# Fitting a minibinder to a probable acetyltransferase from Bacillota

This site asks a binder to handle several kinds of chemistry at once. Aromatic and aliphatic side chains line a helical face of the target, acidic residues cluster on the neighboring strands and loops, and strand edges offer backbone groups for hydrogen bonding. The problem is to cover the greasy surface without stranding a polar group or crowding like charges.

The target is a probable acetyltransferase from Bacillota: MIKQLVDPTDIRWPQVFDIWLSANIDAHKFIDASYWKEAFPFVKEMLPQAIVYVYEENQEILGFVGLEENNIAGIFVKNNAQGKGIGKQMLKKIKGKYDKLSLSVYVENRRALNFYIKEGFEVVSELIDETGHLEKTMDWKKDSF

The starting design is a 63-residue helical minibinder: MFDFFKPEELANMTLQEAERALRQSPDPFEAIREILESLDSYDPETVRRARRNIIYFLLRLSI

Predicted starting complex, target first:
Amino acid sequence: MIKQLVDPTDIRWPQVFDIWLSANIDAHKFIDASYWKEAFPFVKEMLPQAIVYVYEENQEILGFVGLEENNIAGIFVKNNAQGKGIGKQMLKKIKGKYDKLSLSVYVENRRALNFYIKEGFEVVSELIDETGHLEKTMDWKKDSF
Amino acid sequence: MFDFFKPEELANMTLQEAERALRQSPDPFEAIREILESLDSYDPETVRRARRNIIYFLLRLSI
């Protein structure tokens, strides 16, 4: 169900790339789609070099999480698979592997922001980036005092 | 006119520093293209760190 894609020649990578593009466009309607499309060639070249876990059902990838070290670069769920707890399931697996996690999220992506707050992430800083939109950096730490 | 980081500058940043630097760039994708084209002349560790930081920036365009 949830497994790491390690082999950069895995035939499932195109599904991951497509989810990356469509999920970002849909989640960030306040940013022009051309921004994501301009990034896409670089993502296709470089994403297999990251740590990537996929959620797969019936040979279809429904979501993935990308990481560098302990930083969640993104959690992505196909639009037609949302509302099924896939994001929470993927995050649960990642929380089992790391003592702490960090990520950034645009404030205007209210669904994602609310998801991370509900999942125990706390805001630690913010900035306005080149798109002109506010991002918050959020940290999570495993329950240990 | 120099508007971009050299690979060794990017490689020596933390993930968060690199993300902020690329997001503050007027054209981050052109900066990335130029860095990637120049990496052949650098040692493997600099190449690895620079690619790591670029990957992180690209992925943080997400969710």

Every structure and change in binding described here comes from a computer model's assessment of predicted interfaces, with nothing measured. Each round mutates the running best and is compared with it.

## Helix 2 and the C-terminal tail

Round 1 makes Q16H in binder helix 2, which is predicted to be neutral. The glutamine hydrogen-bonds to target N71, whereas the histidine only grazes it, so that bond seems to be worth little. The starting design remains the running best.

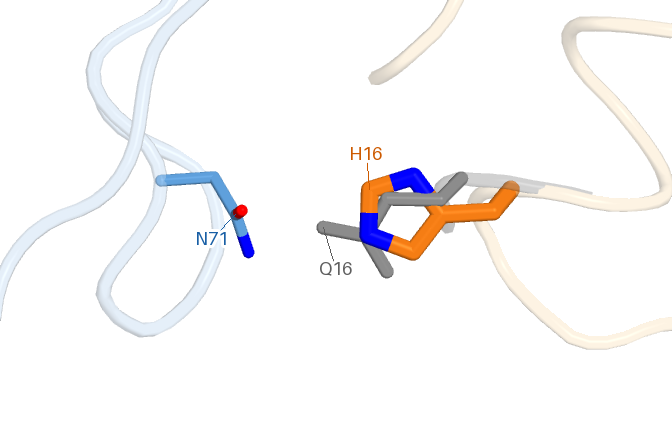
Q16H beside target N71, with the old side chain in gray, the new one in orange and target residues in blue. In every panel, a dashed line is a polar contact in that particular model; the discussion ignores those that don't recur across predictions.

Round 2 combines E19K in helix 2 with S62A in the tail, and predicted affinity rises. E19 sits near target E135, a like charge; lysine removes that pairing and hydrogen-bonds to target S104. A62 keeps the serine's contact with target F76, adds packing on A23 and N24, and bonds backbone to backbone with I75. Charge relief and a better-seated tail are both plausible causes, and both mutations go forward.

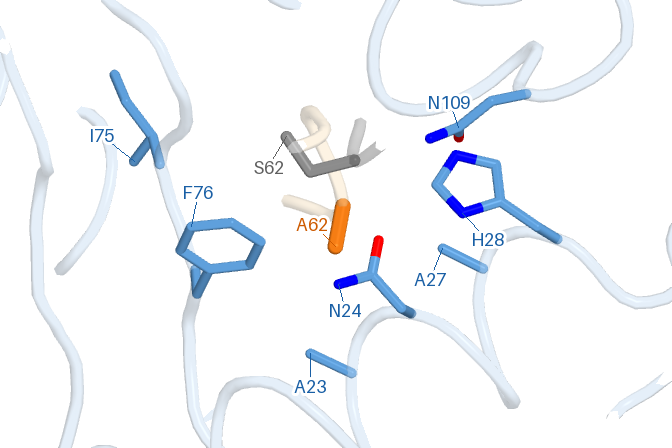
S62A among target A23, N24, I75 and F76, with the old binder laid onto the new pose.

With A62L in round 3, predicted binding is weaker. Leucine keeps the alanine's contacts and reaches target A27 and H28, but binder L61 loses its backbone hydrogen bond to H28. The extra bulk probably nudges the tail out of place. Alanine stays.

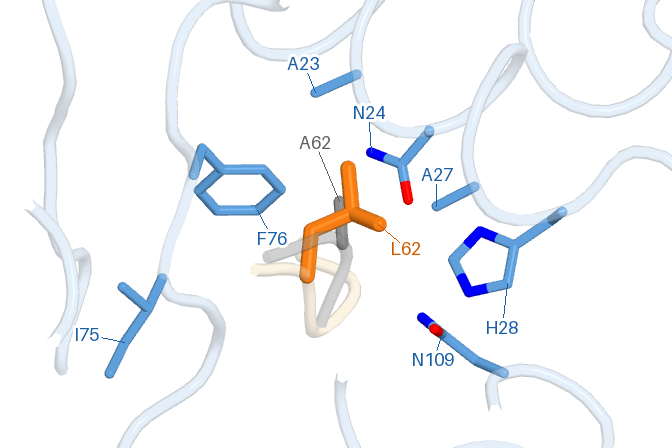
A62L near target A23, N24, A27, H28 and F76.

Round 4 tries R23S in helix 2, which is computed to be favorable and joins the running best. Serine gives up the arginine's salt bridge to target E135 and its packing on E130, while keeping the D129 contact and the backbone bond to E130. Binder K19 now pairs with E135 in place of S104, and R60 packs on target Y106. The shorter side chain may leave its neighbors room to settle.

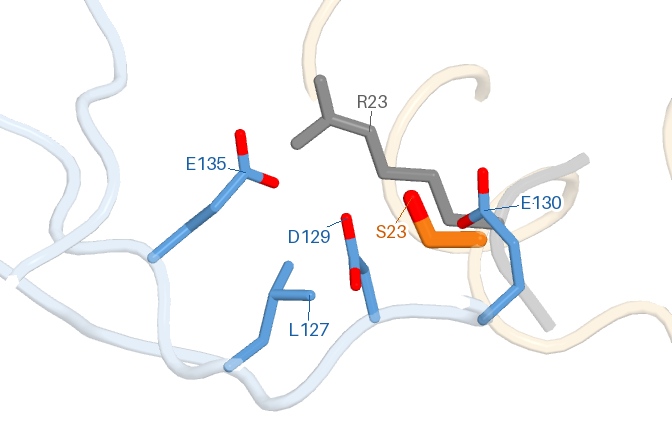
R23S beside target L127, D129, E130 and E135.

## Helices 3 and 4 on the hydrophobic face

Predicted affinity falls in round 5, with F29L in helix 3. The phenylalanine spans target Y35, E38, A39 and F42; leucine no longer reaches Y35, and binder L58 also loses contact with target V43. A broad aromatic ring appears to cover this patch better, and F29 is retained.

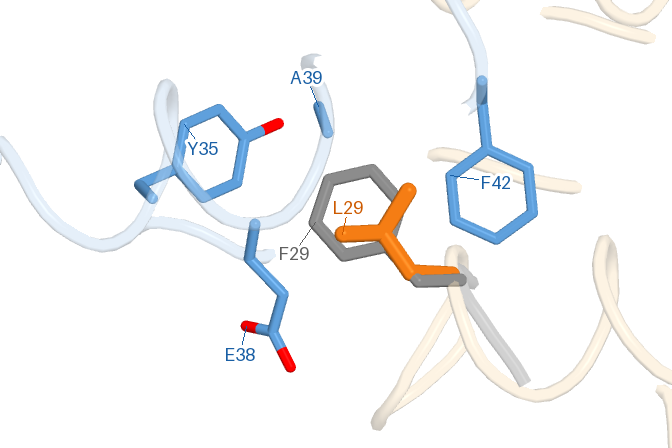
F29L against target Y35, E38, A39 and F42.

Round 6 introduces I32R, one turn along, and is predicted to be strongly deleterious. Isoleucine packs on target F42, but the arginine variant has no reliable pose from which to read contacts. A long, charged side chain could disrupt this nonpolar contact or the binder's own packing. It is discarded.

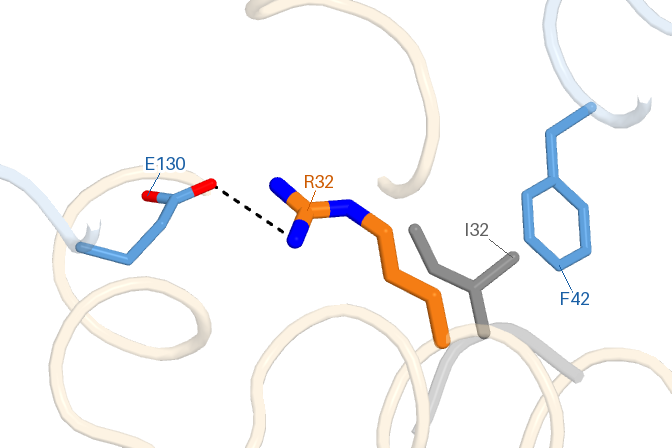
I32R with target F42 and E130.

L59S, at the end of helix 4, is predicted to weaken binding in round 7. Leucine touches target L47 and A73, while serine reaches only A73, and binder L61 loses its packing on target I75. Serine probably leaves a hydrophobic space underfilled, so it is dropped.

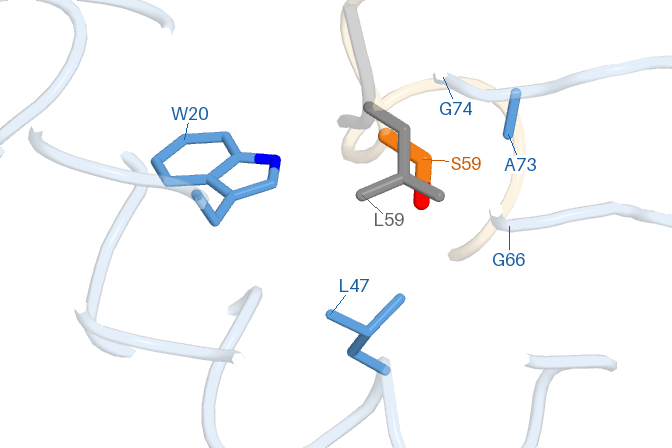
L59S near target W20, L47 and A73.

Round 8 tests L59M, and predicted affinity is essentially unchanged. Methionine preserves the contacts with target L47 and A73 and adds G66, suggesting that another sizable nonpolar side chain serves equally well. The running best keeps leucine.

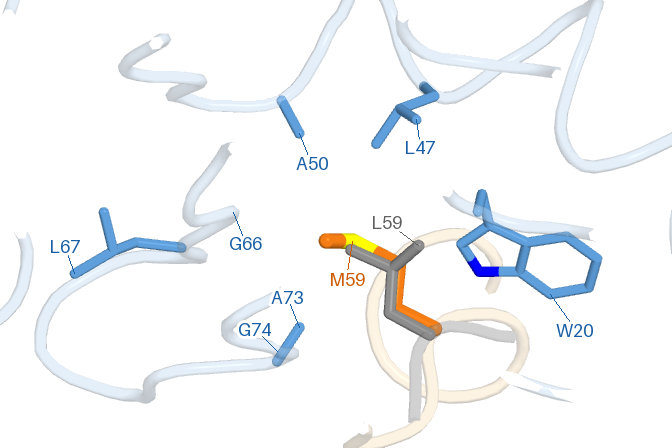
L59M among target L47, G66 and A73.

Round 9 pairs I54F with Y56E in helix 4, and predicted binding is far weaker. Beforehand, I54 packs on target M46 and Y56 on N71 and A73; afterward, the model cannot place the binder with confidence. The phenylalanine may be too bulky, or the glutamate unwelcome near target E68, but the causes cannot be separated. Neither mutation is kept.

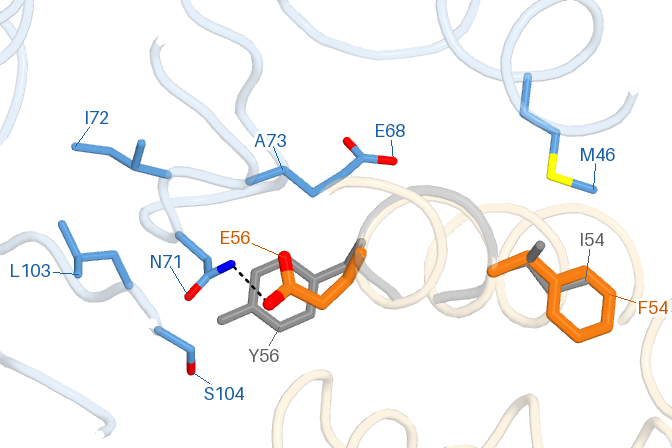
I54F and Y56E near target M46, E68, N71 and A73.

In round 10, L36Y in helix 3 is computed to be unfavorable. Tyrosine still touches target M46 and gains a hydrogen bond to E45, but it loses the leucine's packing on F42, and binder R51 loses its salt bridge to E45. The new bond apparently does not repay those losses, and L36 stays.

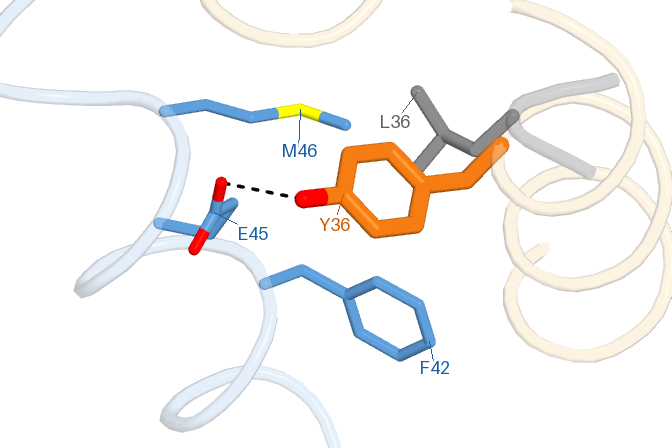
L36Y beside target F42, E45 and M46.

## The tail and the edges of the interface

Round 11 puts L61E in the tail and is predicted to be neutral. Glutamate gives up the leucine's packing on target I75, L103 and S104, while hydrogen-bonding to Y116 and the I75 backbone. Polar bonding seems roughly to offset lost packing here. The running best is unchanged.

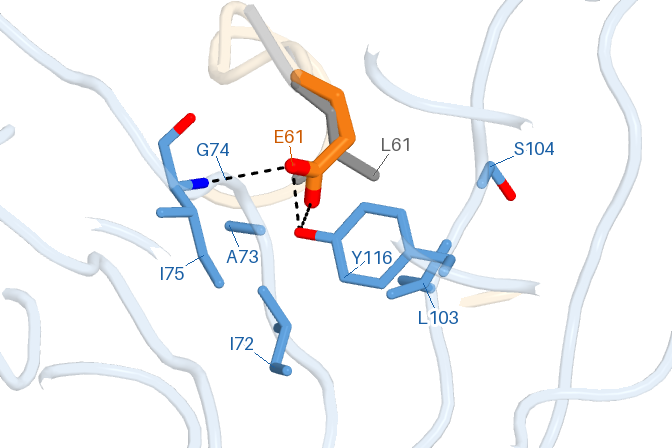
L61E among target I75, L103, S104 and Y116.

S25K, in the loop after helix 2, leaves predicted binding about the same in round 12. Both side chains only brush target E130, so the added charge probably lies too far out to matter. It is not adopted.

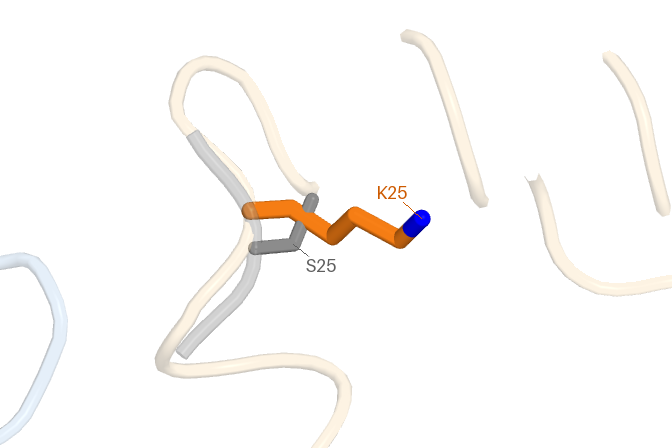
S25K, with no target residue close enough to be drawn.

Round 13 makes L61S and I63E together, with little change in predicted affinity. S61 sheds most of the leucine's packing but hydrogen-bonds to target Y116 and the I75 backbone. E63 keeps the backbone pairing with I75 and contacts with V77 and F115, loses G87 and A112, and bonds through its backbone to Y116. The tail seems able to trade packing for polar contacts, though the individual effects are unknown. Neither goes forward.

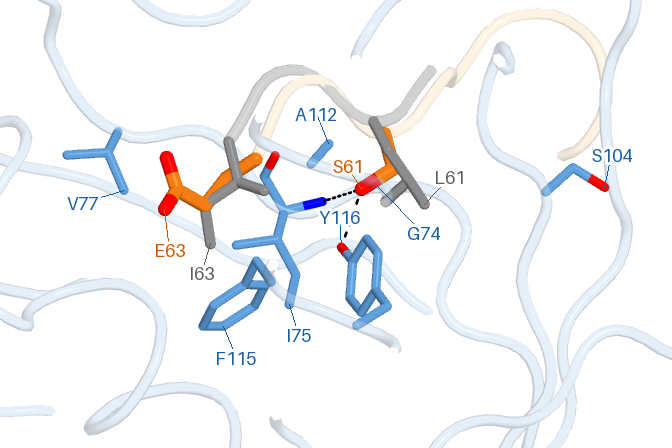
L61S and I63E near target I75, V77, A112, F115 and Y116.

In round 14, R33K in helix 3 is predicted to be neutral. Lysine lies against target F42 as arginine does, suggesting that either long side chain can supply this contact. R33 remains.

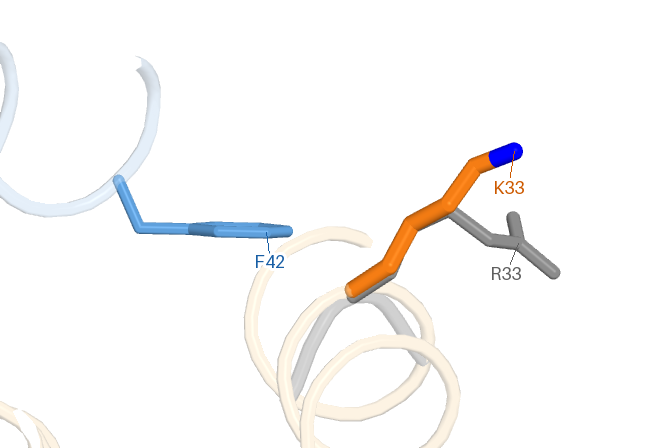
R33K against target F42.

## Where helix 4 meets the tail

Round 15 tries L59K, and predicted affinity falls. Lysine still touches target L47 and A73, though binder L61 loses its packing on target I75, as it does with L59S. Since methionine is tolerated and serine is not, the likely cost is placing a polar group in a nonpolar spot. Leucine is retained.

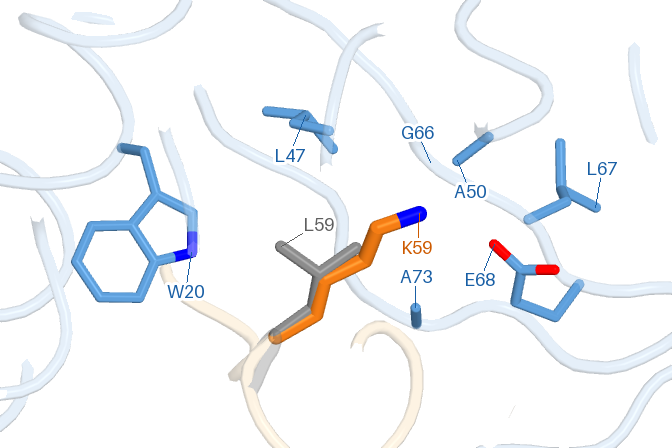
L59K among target W20, L47 and A73.

Round 16 makes L61Q, which is predicted to strengthen binding and enters the running best. Glutamine gives up the same packing as glutamate and makes the same bonds to target Y116 and the I75 backbone, but also bonds to the backbones of I72 and S104. An amide can both donate and accept hydrogen bonds and carries no charge to bury, which may explain its advantage.

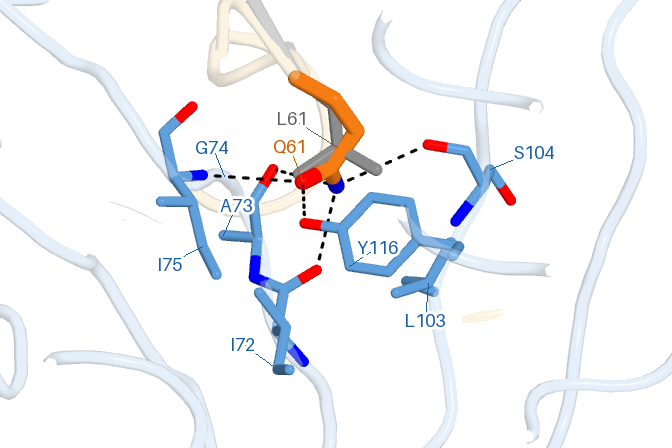
L61Q among target I72, I75, S104 and Y116.

## The acidic turn and its neighboring strand

With L22A in helix 2 and R52E in helix 4, round 17 is computed to be highly unfavorable. Binder position 22 scarcely meets target E130 before or after. R52, however, forms a salt bridge with target E69, and glutamate replaces it with a like charge beside E68 and E69; binder L15, Q16 and R20 also lose contacts. Repulsion is the natural suspect, although L22A could loosen the binder's own core. Both are discarded.

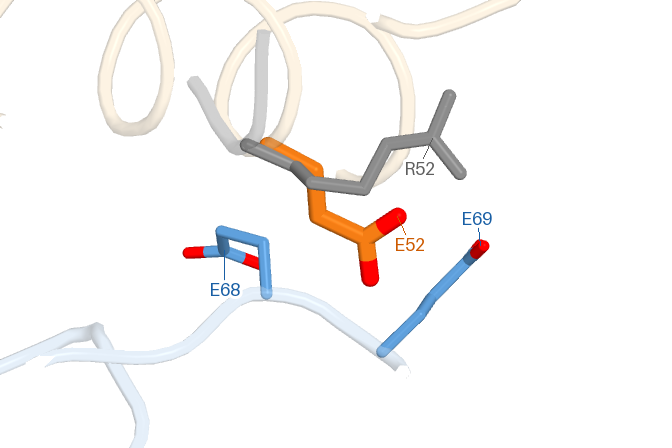
R52E facing target E68 and E69.

Round 18 shortens a helix 2 side chain with L15V, which is predicted to be beneficial and is carried forward. Valine keeps the contact with target N71 but withdraws from E68 and E69. Binder Y56 gains packing and a hydrogen bond to the backbone of target I72, and I55 reaches target A50, so helix 4 may seat more closely. Binder Q61 meanwhile loses its bonds to target H28, I75 and Y116, which cautions against treating them as essential.

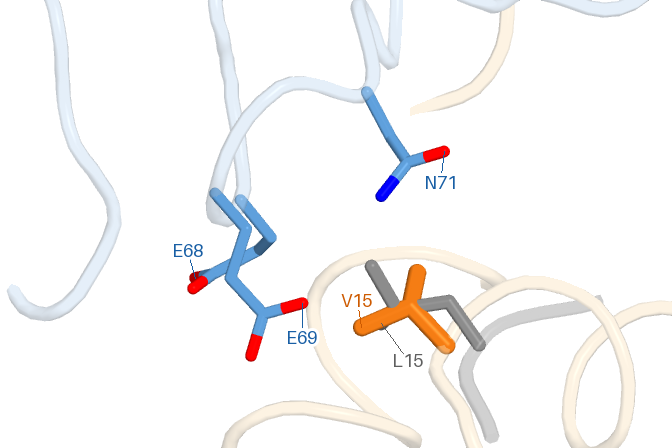
L15V beside target E68, E69 and N71.

Round 19 combines Q16H and Y56F, and predicted affinity holds about level. H16 hydrogen-bonds to target N71, as the glutamine does, and also to S102. F56 keeps its packing on target N71 and A73 but loses E68 and I72, including the hydrogen bond. Both changes could be minor, or they could cancel. Neither is kept.

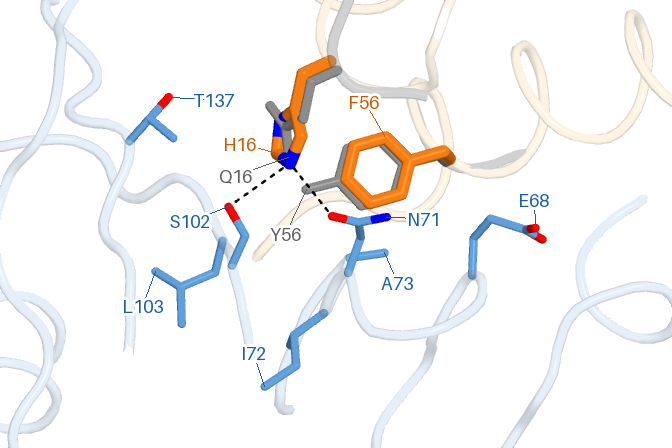
Q16H and Y56F near target E68, N71, I72, A73 and S102.

## What the target wants from a binder

The best design overall carries L15V, E19K, R23S, L61Q and S62A, and its predicted binding is far stronger than that of the start, with a confidently modelled interface.

Its sequence is: MFDFFKPEELANMTVQEAKRALSQSPDPFEAIREILESLDSYDPETVRRARRNIIYFLLRQAI

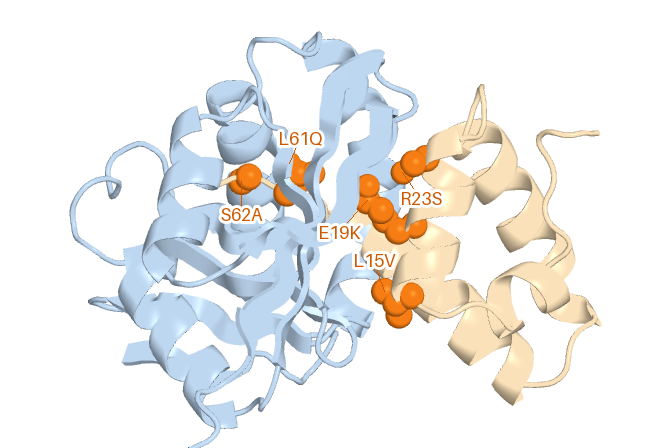
The whole final complex, with the target in pale blue, the binder in pale orange and side chains that differ from the start as orange spheres.

The predictions favor nonpolar coverage of target Y35, F42, M46 and L47. On the binder, that means an aromatic ring at 29, aliphatic side chains at 32 and 36, and leucine or methionine at 59, with I54, I55, Y56 and L58 completing the surface. They disfavor arginine at 32, tyrosine at 36, and serine or lysine at 59.

Near the target's acidic groups, they favor binder K19 facing E135 and R52 facing E69, although both were varied only alongside another mutation. More positive charge is not automatically helpful: serine outperforms arginine at 23, and lysine adds nothing at 25. The compact valine is preferred to leucine at 15.

In the tail, the predictions favor an uncharged amide at 61 and a small residue at 62, where leucine appears too large. The exact partners are less certain, since the final model has binder Q61 bonding to target E135 and the Y106 backbone. That model also has the unvaried binder R60 forming salt bridges with target D129, E130 and E135. Throughout, an added contact appears worthwhile only if the neighboring residues can still sit well.